Fitting a nanobody to an aromatic, acidic surface on a cupin domain

The site on this Cupin type-2 domain-containing protein, from the Terrabacteria group, posed a problem of mixed chemistry. Phenylalanines lay interspersed with aspartates and glutamates, so a binder had to cover hydrophobic rings without stranding neighboring charges away from water. All structures and binding effects described here were computed, and none has been checked by experiment.

Target sequence: MILNSEAIKPFDFDGLSIRDFTATLNTSSSLAHIRVLPHTSHRRAWSKESDKYYYVISGQLQFVLDAVEYTLKAGDVCIVSQGHKFSYANTTETPVDLLLIHTPKFNIDAEIFDE

Starting nanobody (VHH) sequence: QVQLVESGGGLVQPGGSLRLSCAASGSISDDIINGWYRQAPGKQRELVAHIFGGGYTKYADSVKGRFTISRDNAKNTVYLQMNSLKPEDTAVYYCNEVPSSSYWRILGGDIAGSSWGQGTQVTVSS

Numbering runs sequentially along each chain, without an antibody scheme. Each variant was made from, and compared with, the best design so far, called the baseline.

The first variant carried p.Tyr56Ser in CDR2. The starting nanobody had no reliable placement on the target, so the tyrosine had no assignable partners. The calculation disfavored the mutation. The variant also lacked a dependable pose, leaving no structural explanation.

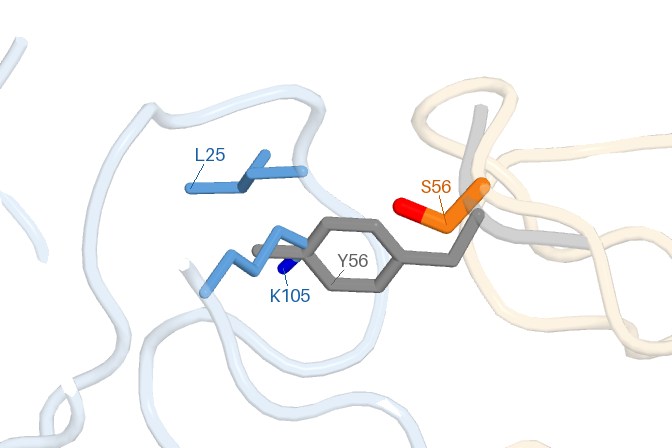
The p.Tyr56Ser site near target Leu25 and Lys105, with the old binder overlaid on the new pose, the old side chain gray, the new one orange and target residues blue. In every panel, a dashed line is a polar contact in that particular model; the text follows the consensus of the predictions, so the two can differ.

Next, p.Tyr56His was paired with p.Thr57Asp, again at CDR2 positions without established contacts. This variant was predicted to bind worse. Its placement remained uncertain, and the effects of the two mutations could not be separated.

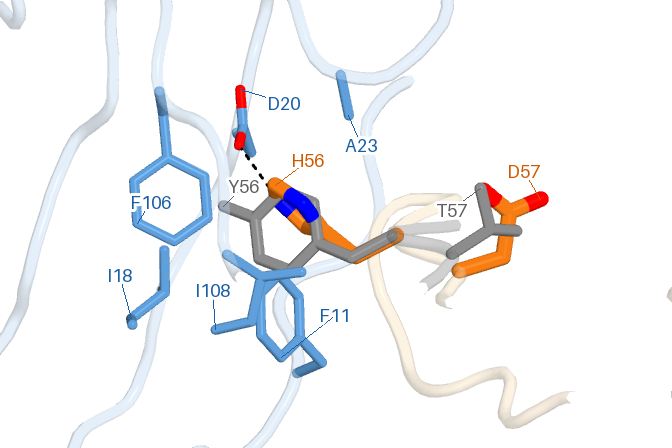
The p.Tyr56His and p.Thr57Asp sites with target Phe11, Asp20, Phe106 and Ile108.

Still on the starting sequence, p.Lys58Arg in CDR2 was combined with p.Trp104Thr in CDR3; neither original residue had known partners. Predicted binding was stronger, and the pair entered the baseline. A well-defined pose now appeared, with binder Arg58 against target Asp109. Binder Thr104 hydrogen-bonded to target Asp14 and Arg43 and packed against Arg43 and Phe113. A small hydroxyl-bearing residue plausibly suited this polar spot better than a bulky indole, although either mutation could have driven the gain.

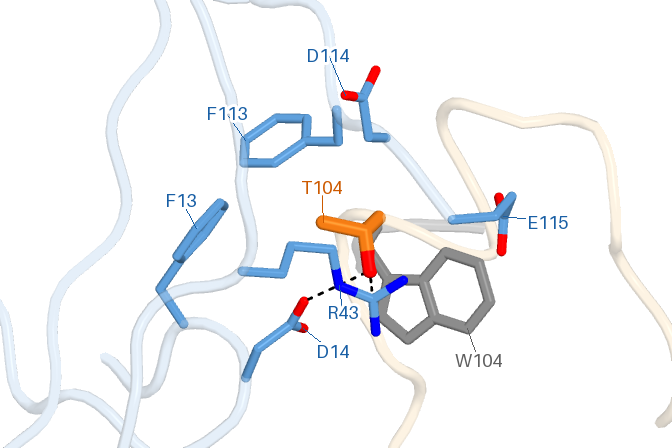
The p.Trp104Thr site with target Asp14, Arg43 and Phe113.

In that pose, binder Tyr56 lay against target Phe11, Asp20, Phe106 and Ile108 and hydrogen-bonded to Asp20. Replacing it through p.Tyr56Arg was predicted to diminish binding sharply. No reliable pose survived. Arginine could in principle pair with the aspartate, but probably could not replace an aromatic ring among those hydrophobic side chains.

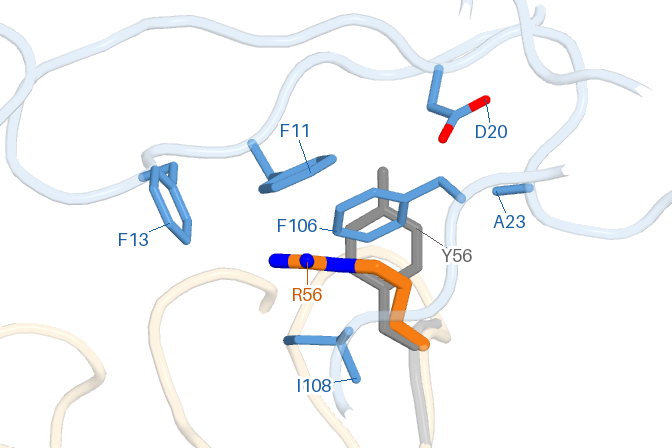
The p.Tyr56Arg variant overlaid on the earlier pose, with target Phe11, Asp20, Phe106 and Ile108.

The mutation p.Gly108Phe added a ring at a CDR3 position that had made no persistent target contact. The calculation favored it, and it was kept. Binder Phe108 rested against target Arg43, Phe113, Asp114 and Glu115, probably covering surface that glycine could not reach. Elsewhere, binder Asp31 gained a hydrogen bond to the target Asp12 backbone, and binder Phe52 and Tyr103 reached target Phe13 and Phe113, respectively. Binder Leu107 left target Ile108.

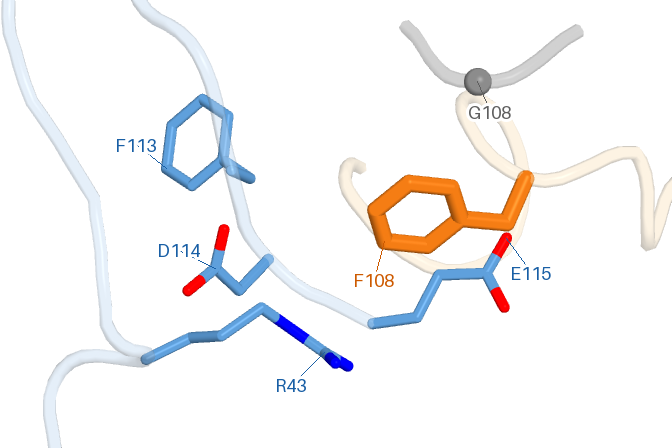
The p.Gly108Phe site with target Arg43, Phe113, Asp114 and Glu115.

In CDR1, p.Ile32Leu and p.Ile33Val altered residues that did not consistently touch the target. The variant was predicted to bind better and became the baseline. Neither new side chain engaged the target, and binder Tyr103 lost its packing against target Phe113. The contacts therefore did not explain the gain.

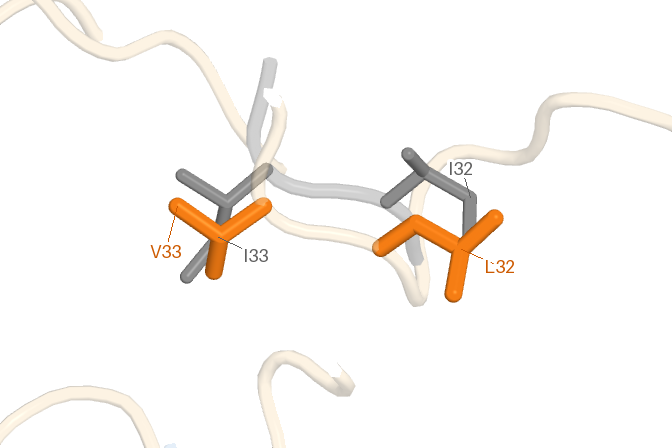
The p.Ile32Leu and p.Ile33Val sites, with no target residue near enough to draw.

Binder Phe52 in CDR2, which touched target Phe11, Phe13 and Ile108, was then enlarged by p.Phe52Trp. Predicted binding was weaker. Tryptophan kept the same partners, so its extra bulk found nothing new and may have fitted less comfortably.

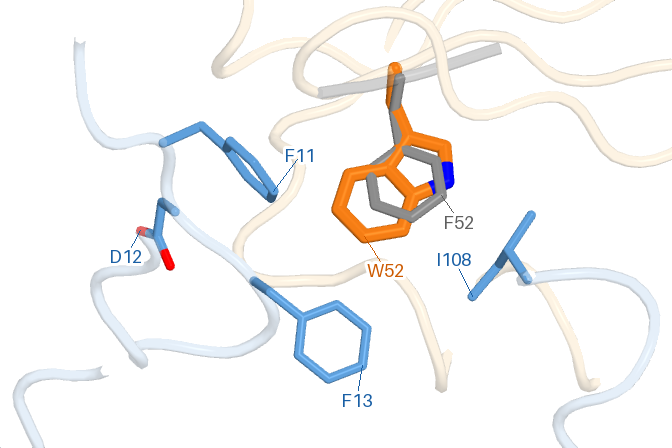
The p.Phe52Trp site with target Phe11, Phe13 and Ile108.

With p.Phe108Arg, a positive charge replaced the binder ring that lay against target Arg43, Phe113, Asp114 and Glu115. This was disfavored by the calculation. The arginine hydrogen-bonded to the backbone of target Phe113 and Asp114 and touched Glu115, but formed no salt bridge. Binder Asp31 lost its hydrogen bond and binder Phe52 left target Phe11 and Phe13, while binder Tyr103 and Leu107 picked up target Phe11 and Ile108, respectively. Despite the acids nearby, target Arg43 may have made this spot unwelcoming to a cation.

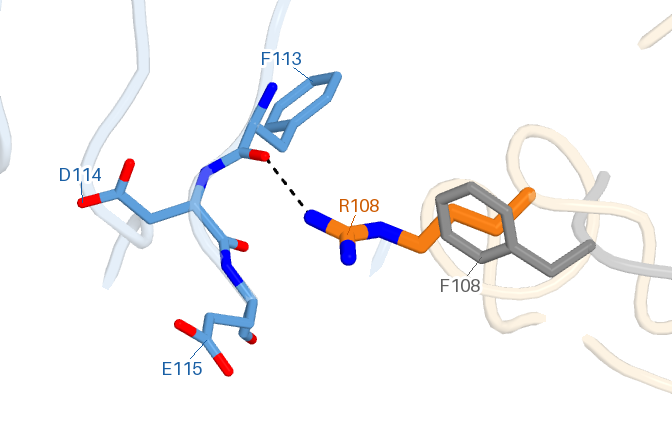
The p.Phe108Arg site with target Phe113, Asp114 and Glu115, the old binder overlaid on the new pose.

Another CDR2 variant combined p.Tyr56Asp with p.Tyr59Glu. Binder Tyr56 had occupied the hydrophobic patch beside target Asp20, whereas binder Tyr59 only grazed target Asp109. It was predicted to bind far worse, and its placement became unreliable. Losing the ring at 56 and bringing carboxylates toward target aspartates were both plausible causes.

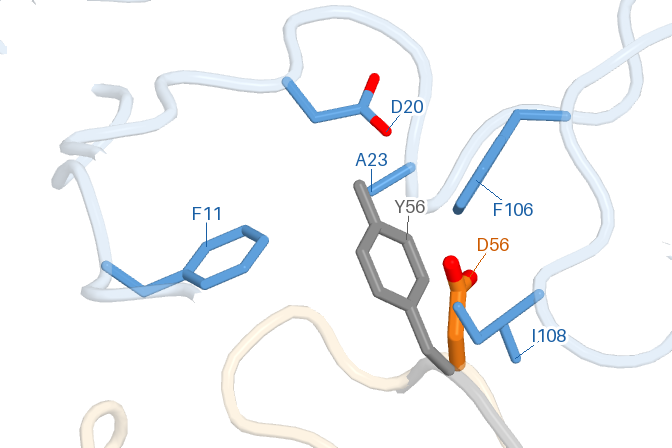
The p.Tyr56Asp mutation overlaid on the earlier pose, with target Phe11, Asp20, Phe106 and Ile108.

The p.Tyr56Ser mutation returned at that same patch, now alongside p.Ser100Asp in CDR3. Binder Ser100 had hydrogen-bonded to the target Asp12 backbone and, through its own backbone, to that of Asp14. Predicted binding was much weaker, with no trustworthy pose. Serine at 56 probably left the patch uncovered, and aspartate at 100 may have been repelled by the target's acids; their shares could not be distinguished.

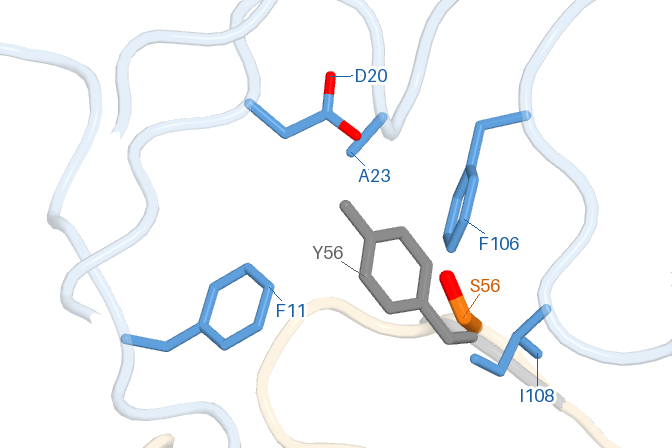
The p.Tyr56Ser mutation overlaid on the earlier pose, with target Phe11, Asp20, Phe106 and Ile108.

The next variant joined p.Asp31Phe in CDR1 with p.Leu107Lys in CDR3. Binder Asp31 had touched target Phe11 and hydrogen-bonded to the Asp12 backbone, while binder Leu107 leaned on target Phe113. The calculation strongly disfavored the pair, and the pose became uncertain. One mutation removed a hydrogen-bonding side chain and the other put charge at a hydrophobic contact, so either could have been responsible.

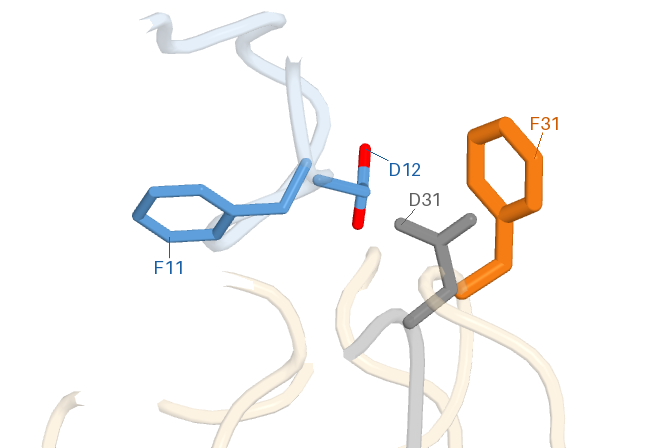
The p.Asp31Phe site with target Phe11 and Asp12.

Binder Gly54 in CDR2 only brushed target Phe11, Ala23 and Thr24. Changing it through p.Gly54Pro was predicted to boost binding greatly, and the proline was carried forward. It packed against target Phe11 and Ala23, and binder Arg58 gained contact with target Ile108. Binder Phe52 withdrew from target Phe11, and binder Tyr56 stopped packing against target Asp20 while keeping its hydrogen bond. Proline likely supplied a compact nonpolar surface and stiffened the loop.

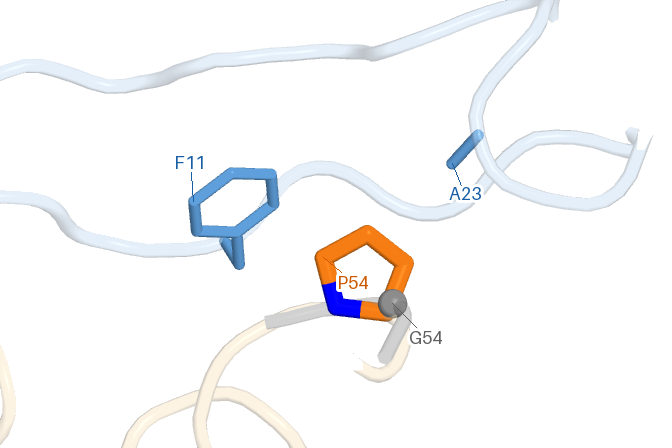
The p.Gly54Pro site with target Phe11 and Ala23.

The mutation p.Phe108Asp then put a negative charge in place of the binder ring beside target Arg43, Phe113, Asp114 and Glu115. Predicted binding was essentially unchanged, and the baseline kept phenylalanine. The aspartate formed a salt bridge with target Arg43, while binder Thr104 switched to bonding that arginine through its backbone. The ion pair apparently offset the lost packing, consistent with arginine's poorer showing here.

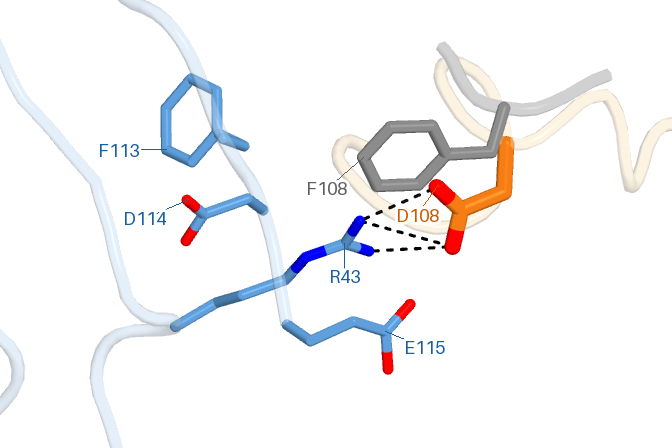
The p.Phe108Asp site with target Arg43, Phe113, Asp114 and Glu115.

In the following variant, p.Phe52Val shrank the CDR2 residue touching target Phe13 and Ile108, and p.Ile111Phe enlarged a CDR3 residue with no lasting target contact. The pair was favored by the calculation and adopted. Binder Val52 retained only target Phe13, and binder Phe111 stayed off the interface. The backbone of binder Tyr59 gained a hydrogen bond to target Asp109, while binder Arg58 stopped packing against target Ile108. Less bulk at 52 may have let CDR2 settle, which would fit the tryptophan result, but neither mutation was tested alone.

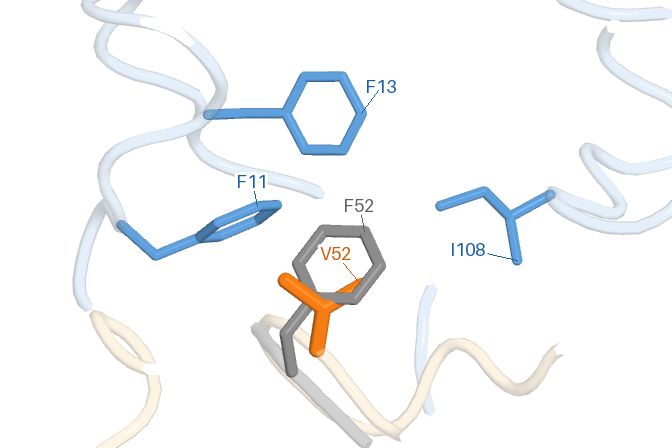
The p.Phe52Val site with target Phe11, Phe13 and Ile108.

The CDR3 mutation p.Ser102Asn altered a residue that just skimmed target Asp14. Predicted binding hardly moved, and serine stayed. Asparagine made equally marginal contact, suggesting that this position contributed little.

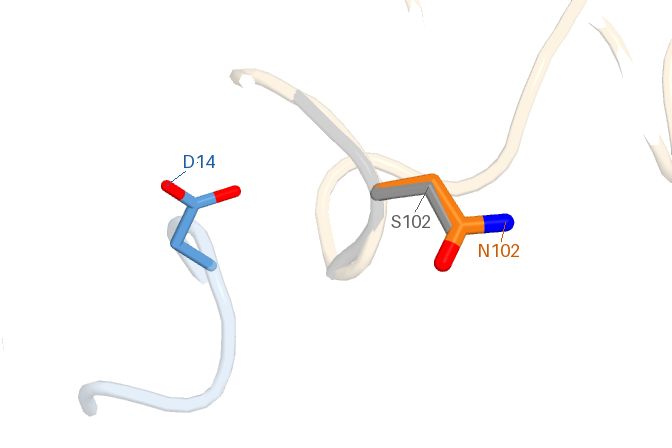
The p.Ser102Asn site with target Asp14.

The best design overall thus carried p.Ile32Leu, p.Ile33Val, p.Phe52Val, p.Gly54Pro, p.Lys58Arg, p.Trp104Thr, p.Gly108Phe and p.Ile111Phe. It was predicted to bind far better than the starting nanobody, with a confidently modeled interface.

Final sequence: QVQLVESGGGLVQPGGSLRLSCAASGSISDDLVNGWYRQAPGKQRELVAHIVGPGYTRYADSVKGRFTISRDNAKNTVYLQMNSLKPEDTAVYYCNEVPSSSYTRILFGDFAGSSWGQGTQVTVSS

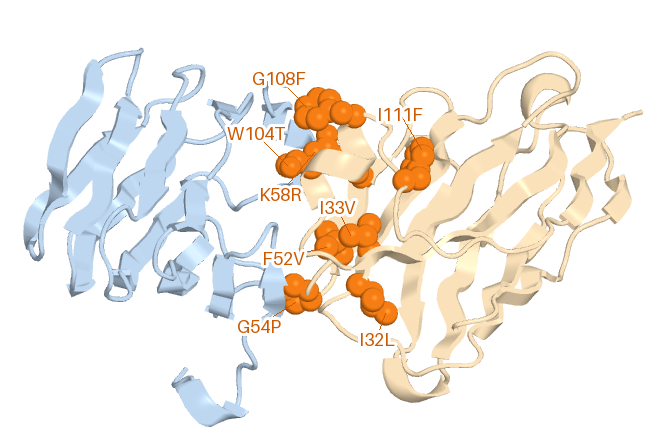
The final complex, with the target pale blue, the binder pale orange and side chains differing from the start as orange spheres.

Taken together, the predictions favored nonpolar cover for the target's rings and well-placed polar partners for its acids. Binder Tyr56 did both, packing against target Phe11, Phe106 and Ile108 while hydrogen-bonding to Asp20. Compact Pro54 and Val52 met target Phe11 and Phe13, respectively, with binder Tyr103 also covering target Phe13 and Ile108. Binder Arg58 and framework Lys64 formed salt bridges with target Asp109. Binder Asp31, Ser100 and Thr104 supplied hydrogen bonds around target Asp12, Asp14 and Arg43. Binder Leu107 covered target Phe113, and position 108 accepted either phenylalanine for packing or aspartate to pair with target Arg43.

The calculations argued against replacing binder Tyr56, enlarging position 52 to tryptophan or placing arginine at 108. Less certainly, because they came in paired mutations, they also discouraged acids at binder positions 57, 59 and 100, phenylalanine at 31 and lysine at 107.